Substitutions in a minibinder against ribulose-phosphate 3-epimerase

The target was ribulose-phosphate 3-epimerase from Streptococcus.

Target sequence: MSNNKIAPSILAADYANFASELKRIEETSAEYVHIDIMDGQFVPNITFGADVVASMRKHSKLVFDCHLMVVNPERFVDAFAQAGADIMTIHAESTLHIHGALQKLKKLA

Starting binder: MKLIITRREDDDLIVFWVSKDGELRTAVFDLSKYPDDSATMITADGSTVSIPKDEFGLYSATVFDN

The predicted pose of the binder on its target:
Amino acid sequence: MSNNKIAPSILAADYANFASELKRIEETSAEYVHIDIMDGQFVPNITFGADVVASMRKHSKLVFDCHLMVVNPERFVDAFAQAGADIMTIHAESTLHIHGALQKLKKLA
Amino acid sequence: MKLIITRREDDDLIVFWVSKDGELRTAVFDLSKYPDDSATMITADGSTVSIPKDEFGLYSATVFDN
């Protein structure tokens, strides 16, 4: 019996078919899904935002592990929380306003 | 909802979060010991911290409180 916590990424998924992609992950032993949020500024790619995550939330019971690779991510923490993110990782290097990011950490506790 | 902040300093990845009991926690990974893709640490309070690496060489972190 394995308690392995696996978080398959939906980065390579068919973005026109998130609901079926999430169902495929739920048919495995995975309890988490890794969701990469990219803005084309912190990293040289753009994926999708909080409205897409909110739509995904309607189709899944998985733990949503959101990785925000965006500049000044403190601006989006509340939006992704409201969209249904369960875990959110941000990079200290991506903000000029580290105080605001630390305040978000304490506030969400 | 759990917010996690990561900070990279040379070969150290520093992970910050607030635990279920409201305490600020940190974990420090020596990335020179984990050259491939991911590492896992069990903290003193029994939480598991996993640091998967993405295609851009950036680390996220997942904290499993238990």

All structures and outcomes described here were computed, and none was measured.

1. The first mutant changed binder isoleucine 5 to valine, phenylalanine 56 to glycine and leucine 58 to valine. Ile5 had rested against target Ile90, Ala92, Ala101 and Leu105; Phe56 against Met38, Val43 and Pro44; and Leu58 against Phe42, Met69 and His91. The set was predicted to be neutral and was not kept. Val5 met target Ile90, Ala92 and Leu102, Gly56 made no lasting contact, and Val58 retained only Met69. New hydrogen bonds from binder Asp54 to target His34 and His67 may have offset the lost packing.

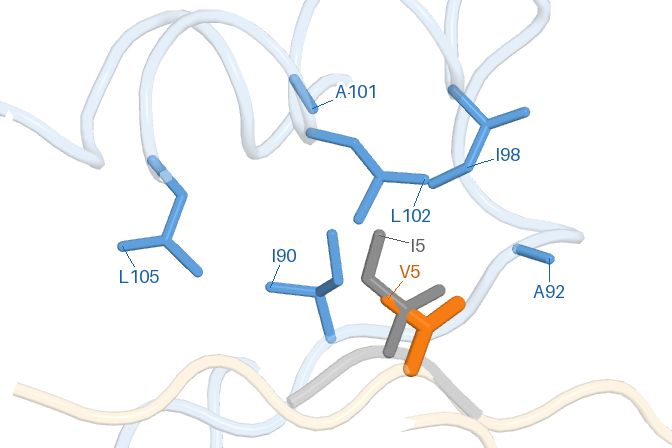
Isoleucine 5 to valine is shown near target Ile90, Ala92 and Leu105, with the old side chain gray, the new one orange and target residues blue. In every panel, a dashed line is a polar contact in that particular model; the text counts only contacts that most of the models share.

2. Binder arginine 7, beside target Ala92, and leucine 24, which grazed target Leu105, were both changed to tyrosine. The mutant ranked about level with the starting design, which remained the current lead. Tyr7 added contact with target Glu93, while Tyr24 brushed Leu105 and Lys106. The rings probably buried too little surface to matter.

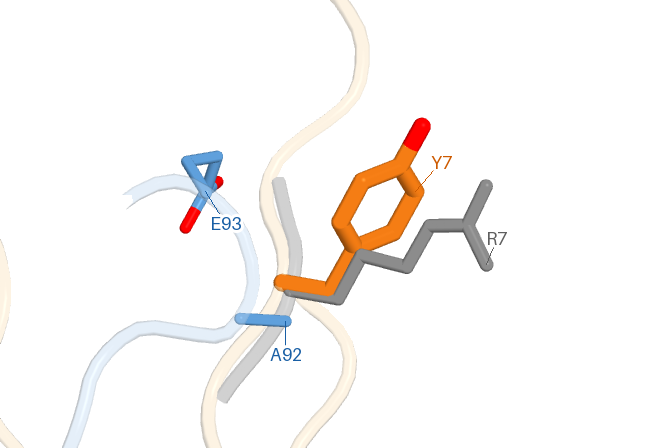
Arginine 7 to tyrosine is shown beside target Ala92 and Glu93.

3. Binder aspartate 54 was changed to tyrosine and phenylalanine 64 to glutamate. Asp54 had lightly touched target His67 and Met69, and Phe64 had lain against Lys5 and Tyr32. The pair was predicted to be beneficial, and the mutant became the current lead. Tyr54 met target His34 and hydrogen-bonded to the Ala7 backbone, while Glu64 formed a salt bridge with Lys5. Binder Thr40 gained a hydrogen bond to target Asn4 and binder Glu55 reached Leu11 and Met38, although binder Thr62 lost its bond to Asp65. Either new polar pairing could have contributed.

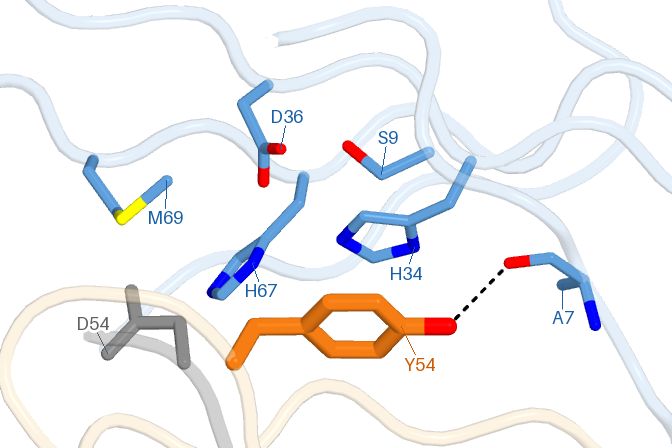
Aspartate 54 to tyrosine is shown with target Ala7, His34, His67 and Met69.

4. This mutant combined binder glutamate 55 to lysine, serine 60 to glycine and aspartate 65 to glutamate. Glu55 had contacted target Leu11 and Met38, Ser60 had met His67 and hydrogen-bonded to Thr89, and binder Asp65 had no regular partner. It ranked worse than the current lead. Lys55 kept only target Leu11, Gly60 scarcely reached its neighbors, and Glu65 stayed free. Removing the serine hydroxyl and loosening a strand with glycine were plausible costs.

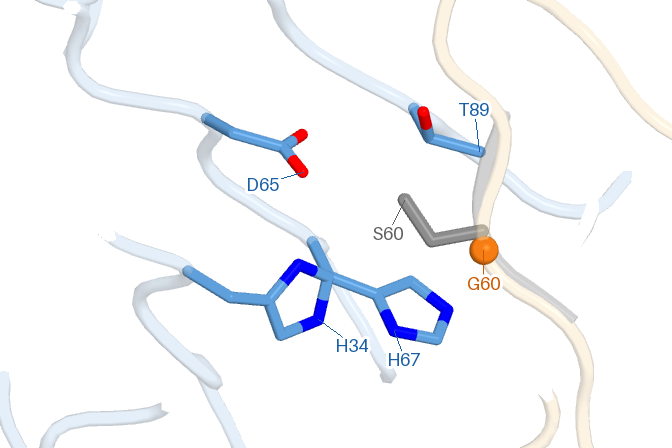
Serine 60 to glycine is shown near target His67 and Thr89.

5. Binder serine 38, at the fringe of target Asn4, and serine 60, against target His67 and Thr89, were each changed to valine. The modelled interaction got much weaker. Val38 found no partner, and Val60 met target His34 and His67 without bonding to Thr89. Binder Thr40 and Glu55 also lost their contacts, suggesting that a branched, nonpolar side chain fitted poorly at one or both sites.

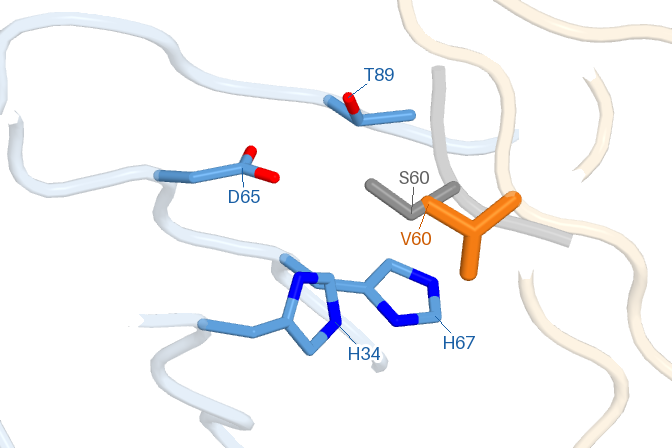
Serine 60 to valine is shown with target His34, His67 and Thr89.

6. The substitutions were binder tyrosine 54 to phenylalanine, phenylalanine 56 to tyrosine and alanine 61 to glutamate. Tyr54 had engaged target Ala7 and His34, Phe56 had covered Met38, Val43, Pro44 and Asn45, and the Ala61 backbone had bonded to Thr89. Together they were predicted to be strongly deleterious. The binder shifted, leaving Phe54 just touching target Asp36 and the other two residues disengaged. The missing hydroxyl at 54 or the new charge at 61 might have been responsible, but the movement obscured the cause.

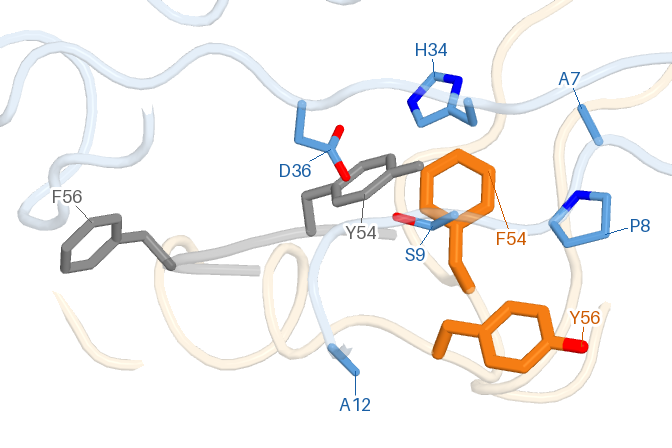
Phenylalanine 56 to tyrosine and tyrosine 54 to phenylalanine are shown near target Ala7, His34 and Asp36, with the old binder laid onto the new pose.

7. Binder serine 50, which had no stable contact, was changed to tryptophan, and serine 60, the partner of target His67 and Thr89, to phenylalanine. The mutant was predicted to destabilize the complex. Trp50 reached target Ala7, and Phe60 spread across His34, His67 and Thr89. However, the hydroxyl bond was gone, binder Tyr54 left target His34, and binder Glu55 left Leu11 and Met38. The added bulk appeared to displace existing contacts.

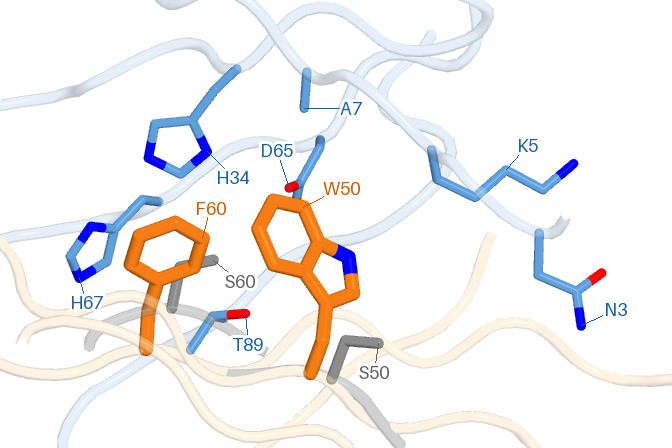
Serine 60 to phenylalanine and serine 50 to tryptophan are shown with target Ala7, His34, His67 and Thr89.

8. The next mutant carried binder arginine 7 to proline, phenylalanine 56 to arginine and glutamate 64 to arginine. These residues had met, respectively, target Ala92, the patch around Val43, and Lys5. It ranked far worse, and no reliable binding arrangement emerged. Proline could have distorted the first strand, while the arginines would have brought charge to a nonpolar patch and repelled target Lys5.

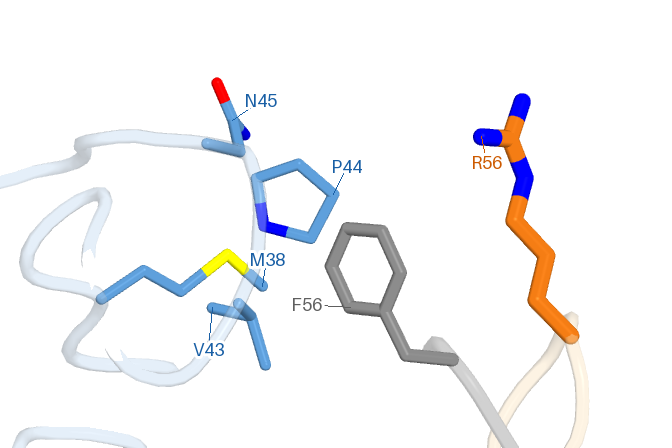
Phenylalanine 56 to arginine is shown near target Met38, Val43, Pro44 and Asn45, with the mutant laid onto the earlier pose.

9. Binder leucine 3 was changed to glutamate, threonine 6 to asparagine and threonine 62 to tyrosine. Leu3 had sat among target Val77, Met88, Ile90, Lys104, Leu105 and Leu108. Thr6 had paired its backbone with target Ile90 and Ala92 and bonded to His91, while Thr62 had touched Ile87. The combination was predicted to be severely deleterious, and the binder could not be placed with confidence. Burying a carboxylate in a hydrophobic pocket was a likely penalty, and asparagine also suits a strand less well than threonine.

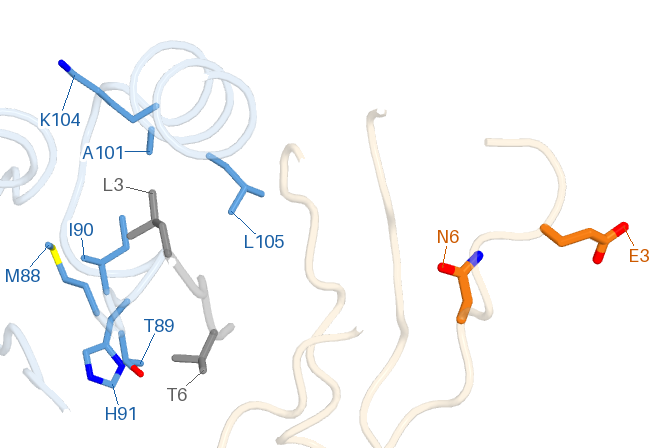
Leucine 3 to glutamate and threonine 6 to asparagine are shown near target Met88, Ile90, His91 and Leu105, with the mutant laid onto the earlier pose.

10. This mutant changed binder leucine 3 to phenylalanine, phenylalanine 56 to valine and tyrosine 59 to tryptophan. Leu3 had filled its pocket, Phe56 had covered the target's Val43 patch, and Tyr59 had skimmed His67, Thr89 and His91. The modelled interaction got weaker. Phe3 kept the leucine's partners, but binder Met1 lost target Ala81, and Val56 and Trp59 made only glancing contacts. Crowding at 3 may have mattered alongside thinner packing at 56, whose ring had been lost without net cost in the first mutant.

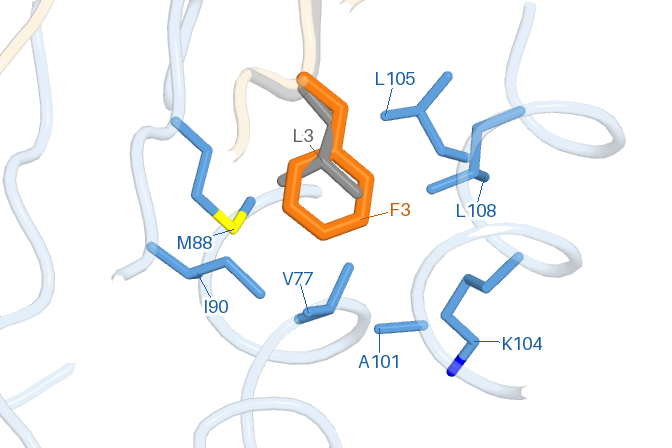
Leucine 3 to phenylalanine is shown among target Val77, Met88, Ile90, Leu105 and Leu108.

11. The substitutions were binder lysine 2 to arginine, threonine 40 to isoleucine and leucine 58 to tyrosine. The Lys2 backbone had paired with target Asp86 and Met88, Thr40 had bonded to Asn4, and Leu58 had met Met69 and His91. The mutant ranked worse. Arg2 preserved the pairing, Ile40 lost its bond, and Tyr58 exchanged target Met69 for Phe42 and Val43. Binder Glu55 also left target Met38, so the larger ring may have disturbed neighboring packing.

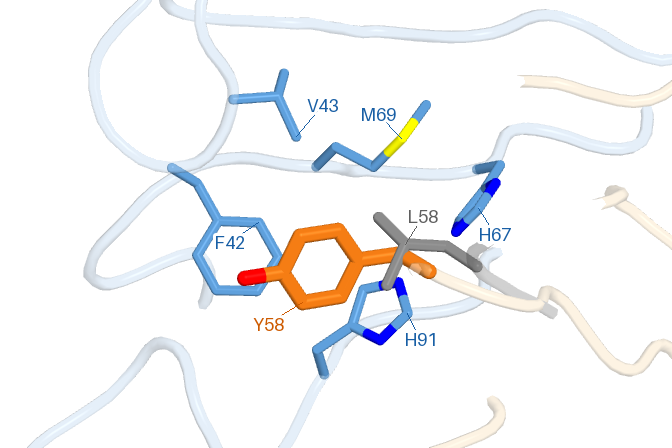
Leucine 58 to tyrosine is shown with target Phe42, Val43, Met69 and His91.

12. Binder leucine 3 was changed to isoleucine, serine 38 to aspartate and leucine 58 to valine. Leu3 had occupied the pocket at target Met88 and Ile90, Ser38 had grazed Asn4, and Leu58 had adjoined Met69 and His91. The set was predicted to destabilize the complex greatly. Ile3 retained only target Leu105, Asp38 was unengaged, and Val58 met Phe42, Met69 and His91. Binder Val18, Tyr54 and Glu55 each lost contact as well. Since Val58 had appeared in a neutral mutant, isoleucine's branching close to the backbone was a likelier culprit.

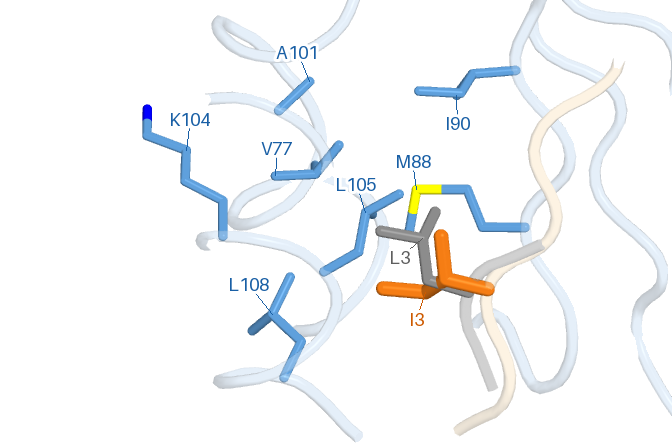
Leucine 3 to isoleucine is shown among target Met88, Ile90, Leu105 and Leu108.

13. This mutant combined binder threonine 40 to serine, tyrosine 54 to glutamate and leucine 58 to isoleucine. The old residues had engaged, in turn, target Asn4, Ala7 with His34, and Met69 with His91. It was predicted to be deleterious. Ser40 and Glu54 held no consistent contacts, and Ile58 traded target Met69 for Phe42. Losing the Asn4 and Ala7 bonds with nothing to replace them probably contributed.

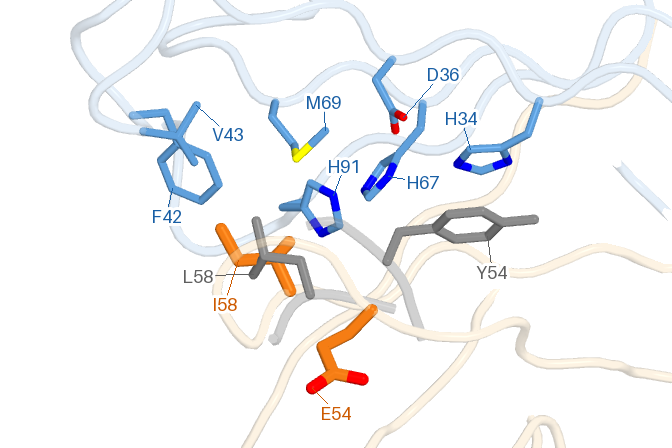
Leucine 58 to isoleucine and tyrosine 54 to glutamate are shown with target His34, Phe42, Met69 and His91.

14. Binder lysine 2 and alanine 61 were changed to leucine, and arginine 7 to lysine. The first two had made backbone hydrogen bonds, Lys2 to target Asp86 and Met88 and Ala61 to Thr89, while Arg7 had touched Ala92. The mutant ranked below the current lead. All these contacts survived, and Leu2 added target Ile87. Farther off, binder Thr62 gained contacts while Thr40 and Glu55 lost theirs. The contacts offered no clear explanation.

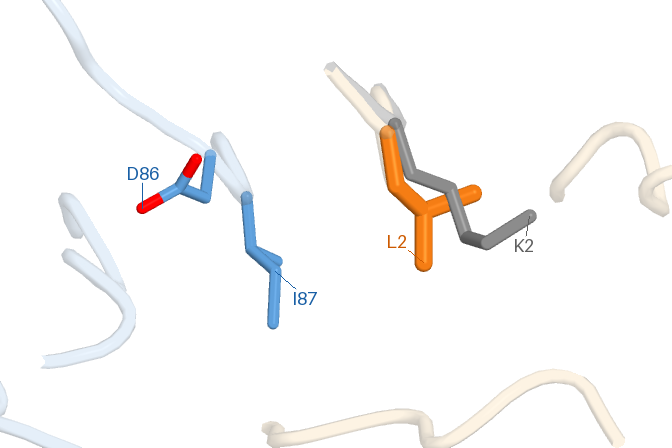
Lysine 2 to leucine is shown beside target Asp86 and Ile87.

15. The substitutions were binder proline 52 to arginine, phenylalanine 56 to tyrosine and threonine 62 to isoleucine. Pro52 had lacked a partner, Phe56 had covered the target's Val43 patch, and Thr62 had touched Ile87. The modelled interaction got stronger, and this mutant became the current lead. Arg52 remained free, Tyr56 kept target Met38, Val43 and Pro44, and Ile62 spanned Tyr32, Asp65 and Ile87. The broader packing of Ile62 was a plausible source of the gain. Tyr56 was evidently tolerated here, despite its presence in the sixth mutant.

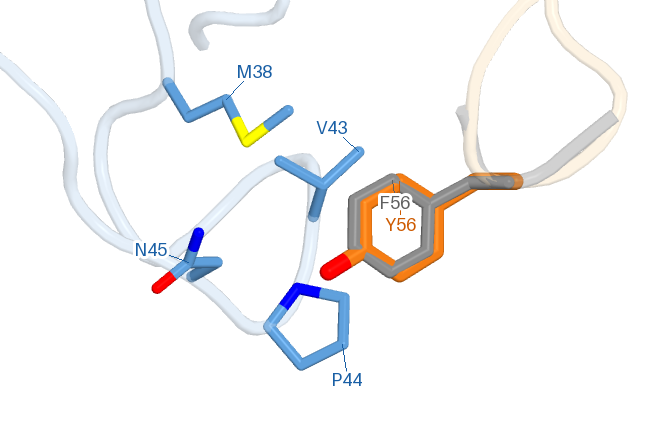
Phenylalanine 56 to tyrosine is shown with target Met38, Val43, Pro44 and Asn45.

16. Binder leucine 3 was changed to lysine, serine 38 to proline and glutamate 64 to isoleucine. Leu3 had filled its pocket, Ser38 had been free, and Glu64 had paired with target Lys5 and hydrogen-bonded to Tyr32. The mutant ranked worse. Lys3 kept only target Leu105 and Leu108, bonding to the latter's backbone, Pro38 stayed free, and Ile64 merely brushed its old partners. The new bond presumably could not repay a vacated pocket and a lost salt bridge.

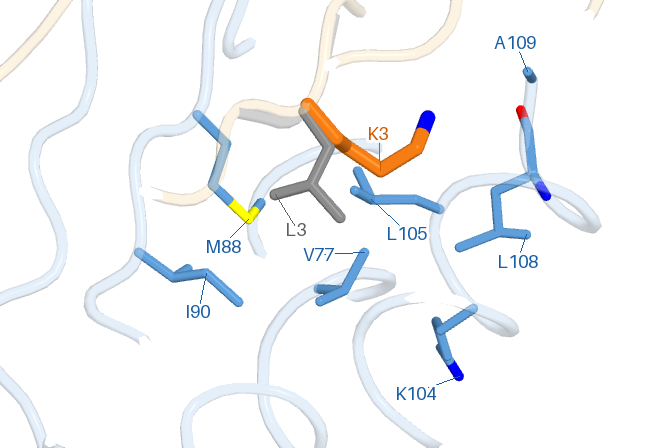
Leucine 3 to lysine is shown with target Met88, Ile90, Leu105 and Leu108.

17. This mutant changed binder tryptophan 17 to tyrosine, serine 19 to aspartate and tyrosine 54 to glycine. Trp17 had grazed target Leu105, Ser19 had grazed Ala109, and Tyr54 had lain against His34. The set was predicted to stabilize the complex and was kept. Tyr17 still brushed target Leu105, while Asp19 and Gly54 had no lasting contacts. Binder Arg52 now met target His34 and bonded to the Ala7 backbone, suggesting that glycine had made room for it. Binder Leu24 settled against target Leu105, and Ser60 lost its bond to Thr89 while staying in contact.

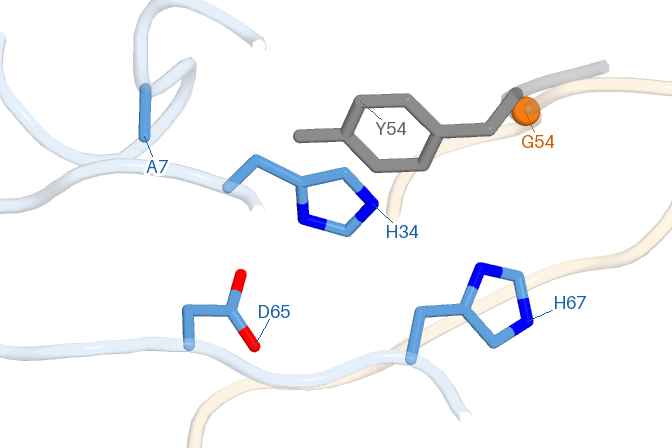
Tyrosine 54 to glycine is shown near target Ala7, His34 and His67.

The seventeenth mutant, which also carried Arg52, Tyr56, Ile62 and Glu64 from earlier leads, was the best overall. It ranked far better than the starting design and had a confidently predicted interface.

Final binder: MKLIITRREDDDLIVFYVDKDGELRTAVFDLSKYPDDSATMITADGSTVSIRKGEYGLYSAIVEDN

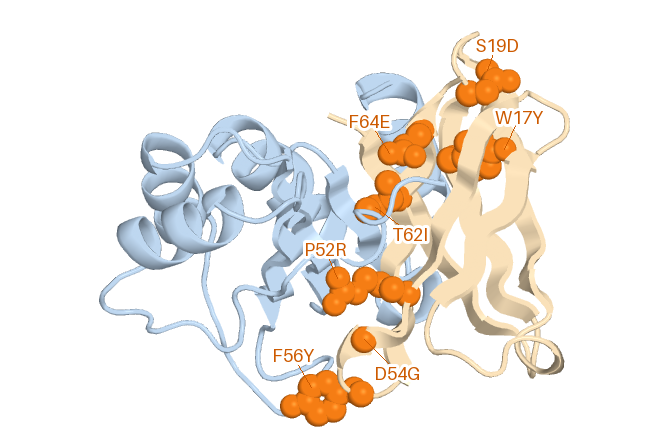
The final complex is shown with the target pale blue, the binder pale orange and the side chains that differ from the start as orange spheres.

Because every mutant combined substitutions, individual preferences remained inferences. The predictions favored a first binder strand whose residues 2, 4 and 6 paired their backbones with target Asp86, Met88, Ile90 and Ala92. Hydrophobic Met1, Leu3, Ile5 and Val18 covered the adjoining surface out to the target's Leu105 helix. Leucine suited position 3, where every charged, aromatic or differently branched replacement came in a mutant that ranked worse.

Elsewhere the predictions favored a ring at binder position 56 against target Met38, Val43 and Pro44, leucine at 58, a small serine at 60 beside target His67 and Thr89, isoleucine at 62, and glutamate at 64 near target Lys5 and Tyr32. Target Ala7 and His34 suited a long side chain able to donate a hydrogen bond, either Tyr54 or, in the best design, Arg52 with Gly54. The changes to avoid were charge in the position 3 pocket, bulk or glycine at 60, loss of the acid at 64, and probably proline in the pairing strand.